Biochemist: What is the starting design, and how does it sit? The target is a polyketide cyclase / dehydrase and lipid transport protein, or one domain of it: MVVYFECITKTSTPREEMFDRARNIDTHRASMAKSREEAIAGTTTGLITLGEEVTWRAWHFGVPLRMTNRITAMQAPEYFIDEQVRGPFKTFRNVHEFTADHTGCTMIDRIEFQAPFGLLGQLAEKLVLTKYLRKLIEERNRHLALVIAADT

The starting minibinder is: MKKLTSKEKERYELIIILFLLAAQNIISRYKPKIAAAKSDDDKEKIKEELLDELRELYDKFLKDFVGDDEDELREELREILEEIEKEVRRLR

In silico complex, binder last:
């Protein structure tokens, strides 16, 4: 069973700039200081691009989790897709879409995932895991939207 | 049986999903090693290493997240571990 949700982030930052921030490994690491997220393999600095992989290790409530994602599609500056190759989910896919508007950019993360293991994972998917993932992505995206003041 | 509040249900569900995610994370590291092993004896040795790591994860969860008066959560995690162990034993 696949769970789907979206996170919408509006920013005054131009689309091209937000596109590159969203795929910048260094900016992602900085945005998740509470989880102590580290890129430990693959493309570990700079801009990740089509076909490249990165392995993240992060701490959630004192538990270390690793996830290897690959960029499986990219059409700059409109969208890119990353998918789990190895990690804690059965499947995980995030479509990052970027739309320019008169005030800046609207970024939409479209997430599809399946929790591991049968019926118990399905219960957690519906209630708790979706809430937790949404919160994490929204926090990351809020940080990305604010980085322009420090980087520029 | 003890009736859980909405907040207690959410906490239990979060602990369970975190355990499932962490367990799958461990299993995914071992699956290629098991598949590549040359003999059934080697596969079983790697599976025993995997099972040991999963049991350590279970012990960590009991220590870090499960209070002395939370027998139902402890039992649920134990049952989940047992199901995961059955799946591990069936890996080839």
């Amino acid at each position: 069973m696949v769970v789907y949700f979206e996170c919408i982030t509006k920013t005054s930052t131009p689309r091209e700039e937000m596109f590159d921030r969203a795929r910048n490994i260094d900016t992602h690491r900085a945005s998740m200081a509470k989880s102590r997220e580290e890129a430990i393999a693959g493309t570990t600095t700079g801009l990740i691009t089509l076909g490249e992989e990165v392995t993240w290790r992060a701490w959630h409530f004192g538990v270390p989790l690793r996830m290897t994602n690959r960029i499986t599609a990219m059409q700059a500056p409109e969208y890119f897709i990353d998918e789990q190759v190895r990690g804690p989910f059965k499947t995980f896919r995030n479509v990052h879409e970027f739309t320019a508007d008169h005030t800046g950019c609207t970024m939409i993360d479209r997430i599809e995932f399946q929790a591991p293991f049968g019926l118990l994972g399905q219960l957690a998917e519906k209630l708790v895991l979706t809430k937790y993932l949404r919160k994490l992505i929204e926090e990351r995206n809020r940080h990305l939207a604010l980085v322009i003041a420090a980087d520029t | 049986m003890k009736k859980l509040t909405s907040k207690e249900k959410e906490r239990y569900e979060l602990i369970i999903i975190l355990f499932l995610l962490a367990a799958q994370n461990i299993i995914s590291r071992y699956k290629p090693k098991i598949a590549a092993a040359k003999s059934d004896d080697d596969k079983e040795k790697i599976k025993e290493e995997l099972l040991d790591e999963l049991r350590e994860l279970y012990d960590k969860f009991l220590k870090d997240f499960v209070g002395d008066d939370e027998d139902e959560l402890r039992e649920e995690l134990r049952e989940i571990l047992e199901e995961i162990e059955k799946e591990v034993r069936r890996l080839r």

Structural biologist: Its first helix lies along a largely hydrophobic surface, from target Lys131 and Val128, past Phe61 and Leu65, to Pro88 and Phe117. The other helices add contacts alongside. All structures and binding effects here are predictions, and no binder has been made or tested.

Biochemist: The first step is L20F. Binder Leu20 rests against target Phe117. What happens?

Structural biologist: Predicted affinity decreases, and no reliable pose emerges. The ring may be too bulky for this spot. The starting design stays.

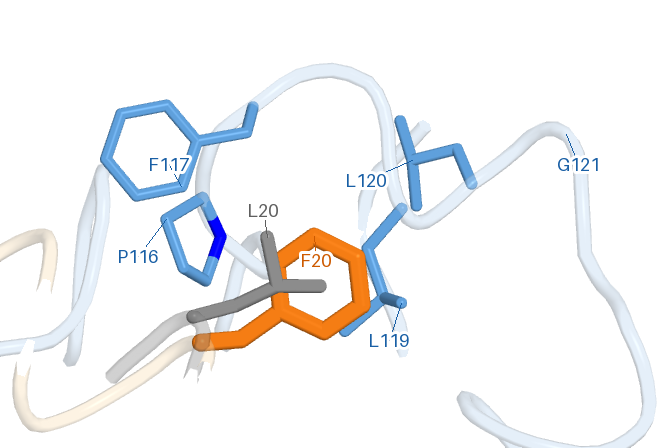
L20F near target Phe117 and Leu120, with the old side chain gray, the new one orange and target residues blue. Only one of the repeated predictions is pictured each time, with dashes for its possible hydrogen bonds; only those that persist from model to model count as bonds in the text.

Biochemist: What about E10Q with E13R? Binder Glu10 forms a salt bridge with target Lys131, and Glu13 touches target Val128.

Structural biologist: Predicted affinity is about the same, so neither is kept. Gln10 has no stable contact, while Arg13 lies along target Ala124, Glu125 and Val128. The loss and gain may cancel.

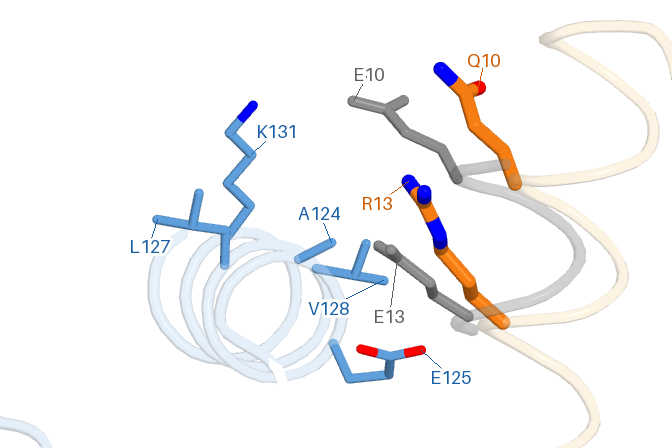
E10Q and E13R beside target Ala124, Glu125, Val128 and Lys131.

Biochemist: And N25D? Binder Asn25 touches target Leu65, Arg66 and Pro88, and hydrogen-bonds to the Arg66 backbone.

Structural biologist: This is predicted to bind much more tightly and becomes the running best. Asp25 keeps the hydrogen bond and adds a salt bridge to Arg66, so its negative charge probably helps. Binder Ser28 and Arg29 also gain hydrogen bonds to the target backbone, though Glu10 loses its salt bridge.

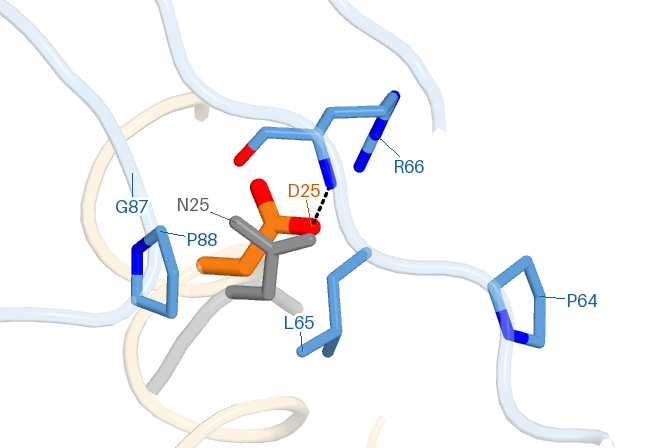
N25D beside target Leu65, Arg66 and Pro88.

Biochemist: Next is D25Q with R29H. Binder Asp25 pairs with target Arg66. Binder Arg29 hydrogen-bonds to target Thr68 and the backbones of Arg66 and Arg86, despite the like charges.

Structural biologist: Predicted affinity decreases sharply, and both are dropped. Gln25 retains the backbone bond but cannot form a salt bridge, and His29 makes no lasting contact. Either loss could be responsible.

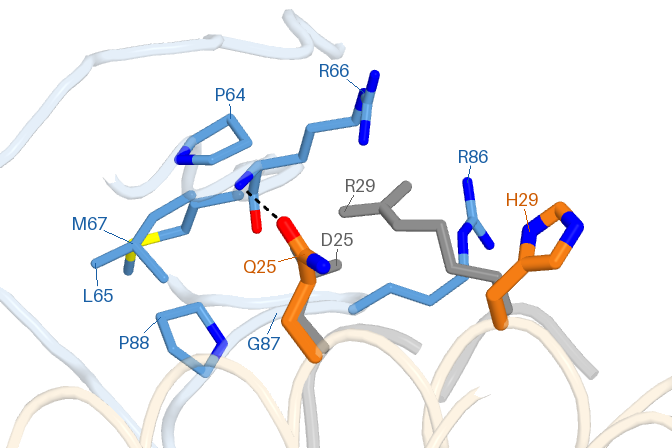
D25Q and R29H near target Arg66, Arg86 and Pro88.

Biochemist: How does Q24N fare? Binder Gln24 lies against target Pro88, Pro116 and Phe117.

Structural biologist: Predicted affinity hardly changes, so Gln24 stays. Asn24 keeps those contacts and hydrogen-bonds to the backbones of target Gly87, Pro88 and Phe89. The extra bonds may only repay the cost of shedding water.

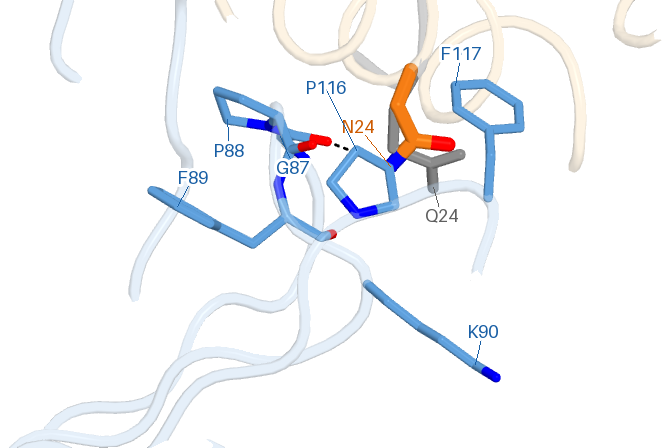
Q24N beside target Gly87, Pro88, Phe89 and Phe117.

Biochemist: Take L14F with L21W. Binder Leu14 touches target Phe61, and Leu21 nestles among target Leu65, Pro88, Phe89, Pro116 and Leu129.

Structural biologist: The pair is predicted to bind far more weakly and is discarded. Its placement is uncertain. Tryptophan may overfill the enclosed site at 21, though this step cannot separate the replacements.

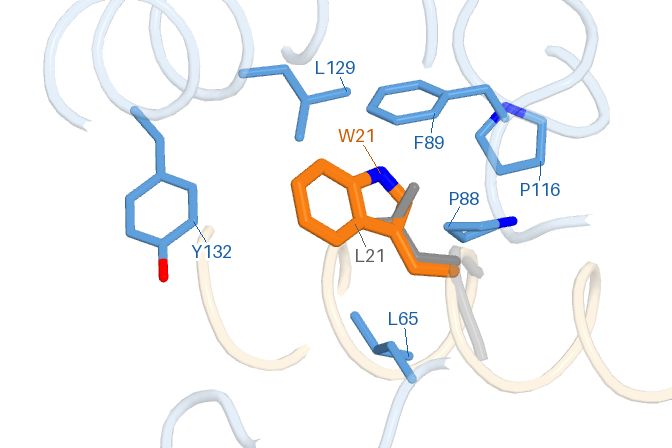
L21W among target Leu65, Pro88, Phe89, Pro116 and Leu129.

Biochemist: And I16A with L20F? Binder Ile16 has no consistent target contact, and Leu20 meets target Phe117.

Structural biologist: Predicted affinity decreases steeply, with no dependable pose, so neither is retained. Phe20 was already unfavorable alone, and Ala16 does not rescue it.

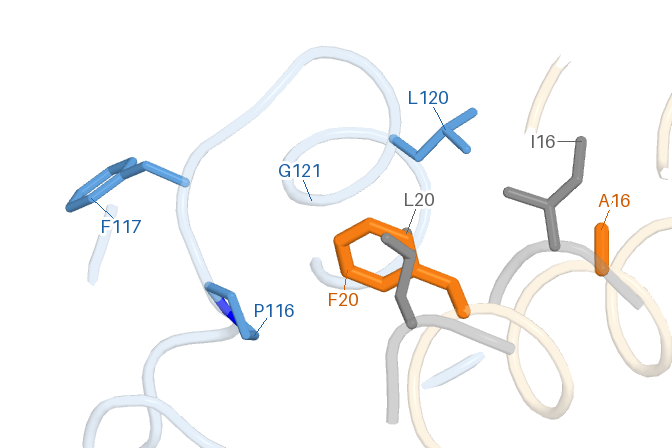
I16A and L20F near target Phe117 and Leu120.

Biochemist: What of L14F with I17A? Binder Leu14 contacts target Phe61, and Ile17 contacts target Val128.

Structural biologist: This is predicted to bind more tightly, and both join Asp25 in the running best. Phe14 reaches target Phe61, Val128 and Tyr132, while Ala17 only grazes Glu125 and Leu129. Binder Glu10 regains its bridge to Lys131. Trimming one side chain may let the neighboring ring settle in. Since Phe14 is accommodated here, Trp21 looks the likelier problem in the earlier pair.

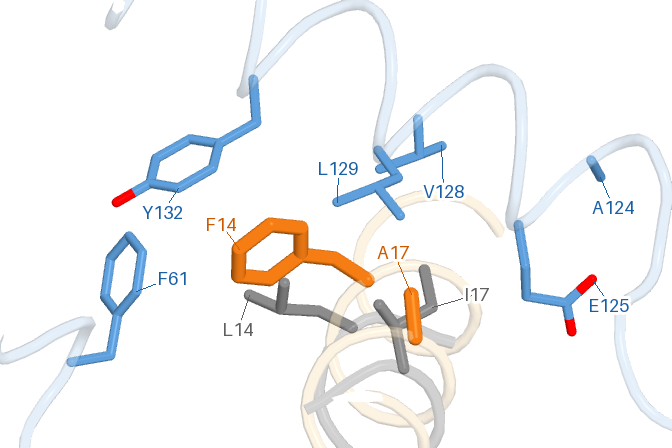
L14F and I17A near target Phe61, Val128, Leu129 and Tyr132.

Biochemist: Now Q24V with R29F. Binder Gln24 sits against target Pro88, Pro116 and Phe117, and Arg29 bonds to target Arg66, Arg86 and Thr68.

Structural biologist: A large decrease in affinity is predicted, and both are rejected. There is no trustworthy pose to inspect, but two greasy side chains may be a poor match for the exposed backbone and arginines here.

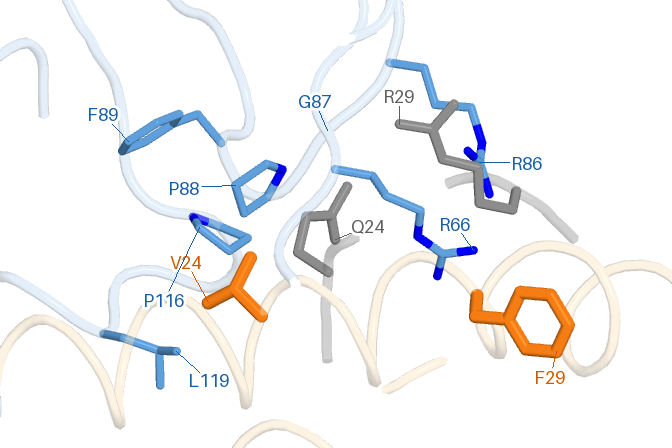
Q24V and R29F near target Arg66, Arg86, Pro88 and Pro116.

Biochemist: Suppose we revert with F14L and D25N. Binder Phe14 touches target Phe61, Val128 and Tyr132. Asp25 touches target Pro88 and bonds to the Arg66 backbone.

Structural biologist: That is predicted to bind more weakly, so the running best holds. Leu14 reaches the same residues and Asn25 keeps the backbone bond, but binder Ser28 loses hold of target Arg86 and Gly87. The missing charge at 25 plausibly contributes.

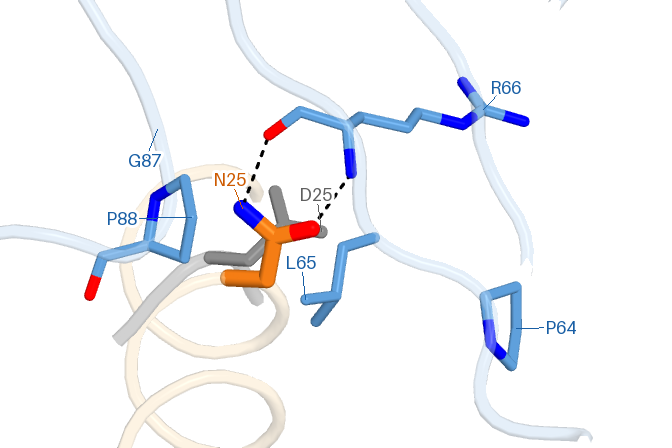
D25N beside target Leu65, Arg66, Gly87 and Pro88.

Biochemist: And D25N with E83D? Binder Asp25 sits at target Arg66 and Pro88, and Glu83, on the third helix, touches target Leu120.

Structural biologist: Predicted affinity decreases greatly, and neither is adopted. The shorter Asp83 scarcely reaches Leu120. Asn25 still bonds to the backbone, but binder Ser28 again loses its bond to target Gly87. That fits a preference for Asp25, though Asp83 may share the blame.

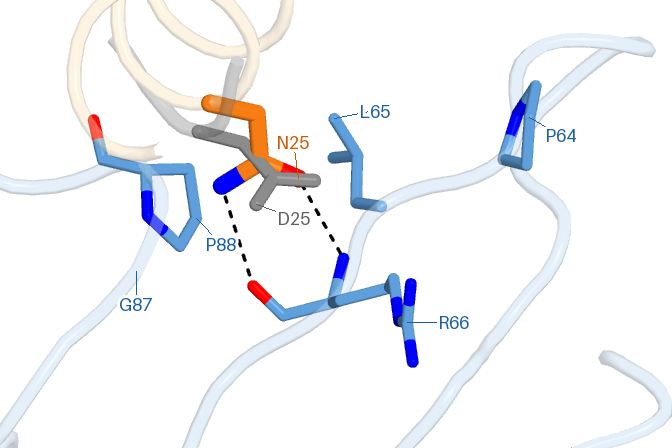
D25N near target Pro64, Leu65, Arg66 and Pro88.

Biochemist: How about L20A with E76R? Binder Leu20 leans on target Phe117, and Glu76 lies near the like-charged target Glu125.

Structural biologist: Predicted affinity increases, and both enter the running best. Arg76 turns a likely repulsion into a salt bridge with Glu125. Ala20 still touches Phe117, and binder Glu87 now does too. A small residue at 20 may give that ring room, consistent with the L20F results, but either replacement could drive the gain.

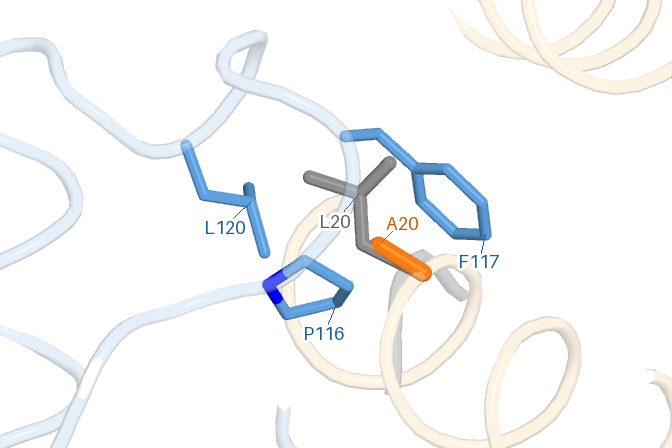
L20A beside target Pro116, Phe117 and Leu120.

Biochemist: Consider E13R with Q24L. Binder Glu13 touches target Ala124 and Glu125, and Gln24 touches target Pro88, Pro116 and Phe117.

Structural biologist: This is predicted to bind much more weakly and is set aside. Arg13 contacts Ala124 and Val128. Leu24 trades Phe117 for target Leu119, and binder Ala20 and Ala23 lose Phe117 too. Arg13 was tolerated in an earlier pair, so I suspect Leu24 disturbs the fit against this loop.

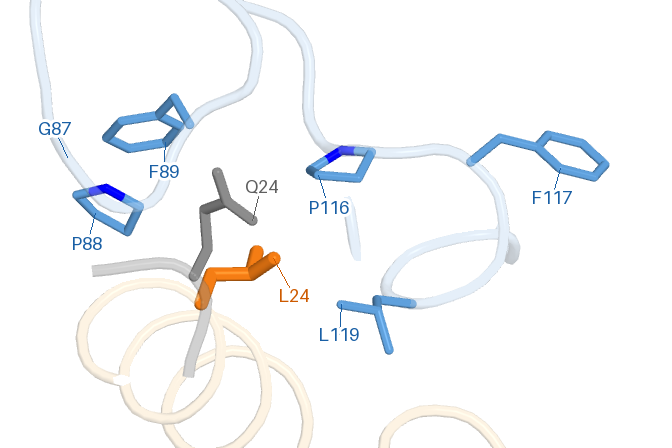
Q24L near target Pro88, Pro116, Phe117 and Leu119.

Biochemist: What follows from D25I with R29E? Binder Asp25 bonds to the backbone of target Arg66, and Arg29 lies against that same arginine.

Structural biologist: Predicted affinity decreases drastically, and the pose is unresolved, so both are dropped. Isoleucine offers neither a charge nor a side-chain hydrogen bond, and Glu29 apparently cannot compensate.

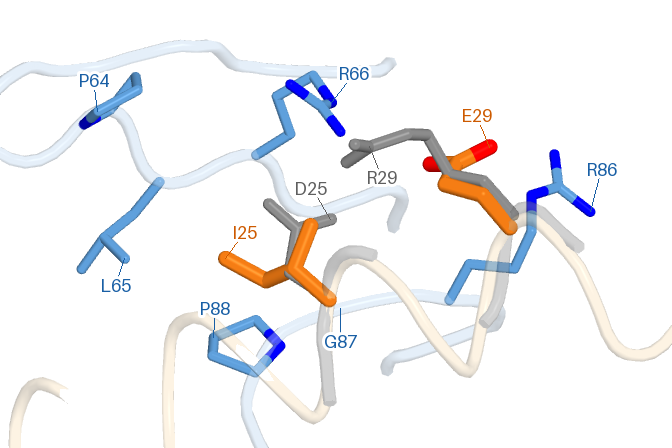
D25I and R29E near target Arg66, Arg86 and Pro88.

Biochemist: And D25R with K60E? Binder Asp25 meets target Arg66 and Pro88, while Lys60 just brushes target Gly62 and Val63.

Structural biologist: The variant is predicted to bind far more weakly and is not kept. No clear pose forms. Arg25 would put a long, positive side chain beside Arg66, a likely cause, although the effect of Glu60 is unknown.

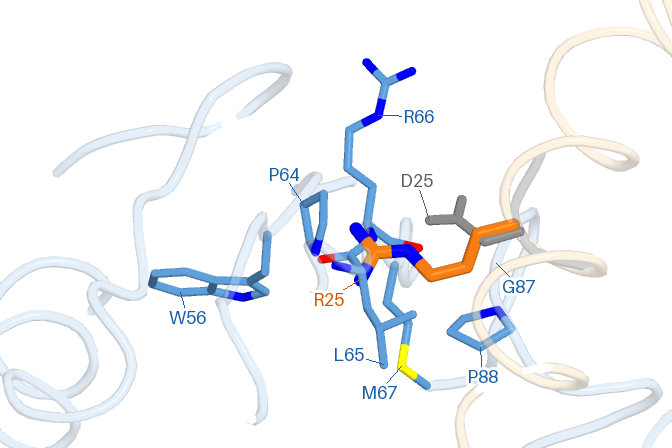
D25R near target Leu65, Arg66 and Pro88, with the variant laid onto the earlier design's pose.

Biochemist: What about I27L with R29D? Binder Ile27 touches target Phe117, and Arg29 sits against the positive target Arg66.

Structural biologist: Predicted affinity is essentially unchanged, so the running best stands. Leu27 still touches Phe117, and Asp29 forms salt bridges with target Arg66 and Arg86, while binder Ala20 loses Phe117. The contacts don't explain why better charge matching brings no gain.

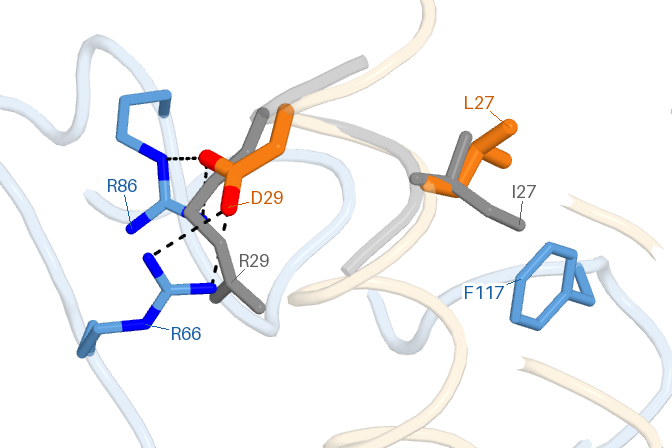
I27L and R29D beside target Arg66, Arg86 and Phe117.

Biochemist: Which design is best overall?

Structural biologist: The one carrying L14F, I17A, L20A, N25D and E76R. It has a confidently modelled interface and is predicted to bind much more tightly than the start. Its sequence is: MKKLTSKEKERYEFIIALFALAAQDIISRYKPKIAAAKSDDDKEKIKEELLDELRELYDKFLKDFVGDDEDELRERLREILEEIEKEVRRLR

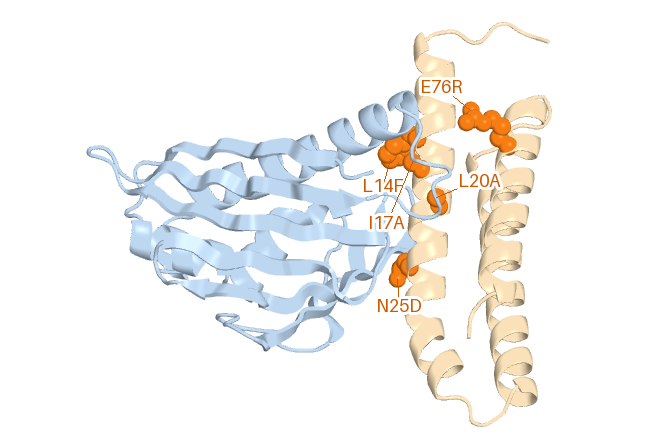
The final complex, with the target pale blue, the binder pale orange and side chains that differ from the start as orange spheres.

Biochemist: So what does this target want from a binder?

Structural biologist: Most clearly, the predictions favor aspartate at binder position 25, beside target Arg66, with Ser28 bonding to the target's Gly87 backbone. They favor hydrophobic side chains that fit the space: Phe14 paired with a small Ala17 near target Phe61, Val128 and Tyr132, and Leu21 against Pro88, Phe89 and Pro116. Binder Ala20, Ala23, Ile27 and Ile84 surround target Phe117, with an amide side chain at 24. Arg76 complements target Glu125, though its benefit is seen only together with Ala20. Position 29 appears to accept arginine or aspartate.

The predictions argue against phenylalanine at 20 and neutral or positive residues at 25. From paired replacements alone, they also disfavor tryptophan at 21 and hydrophobic residues at 24.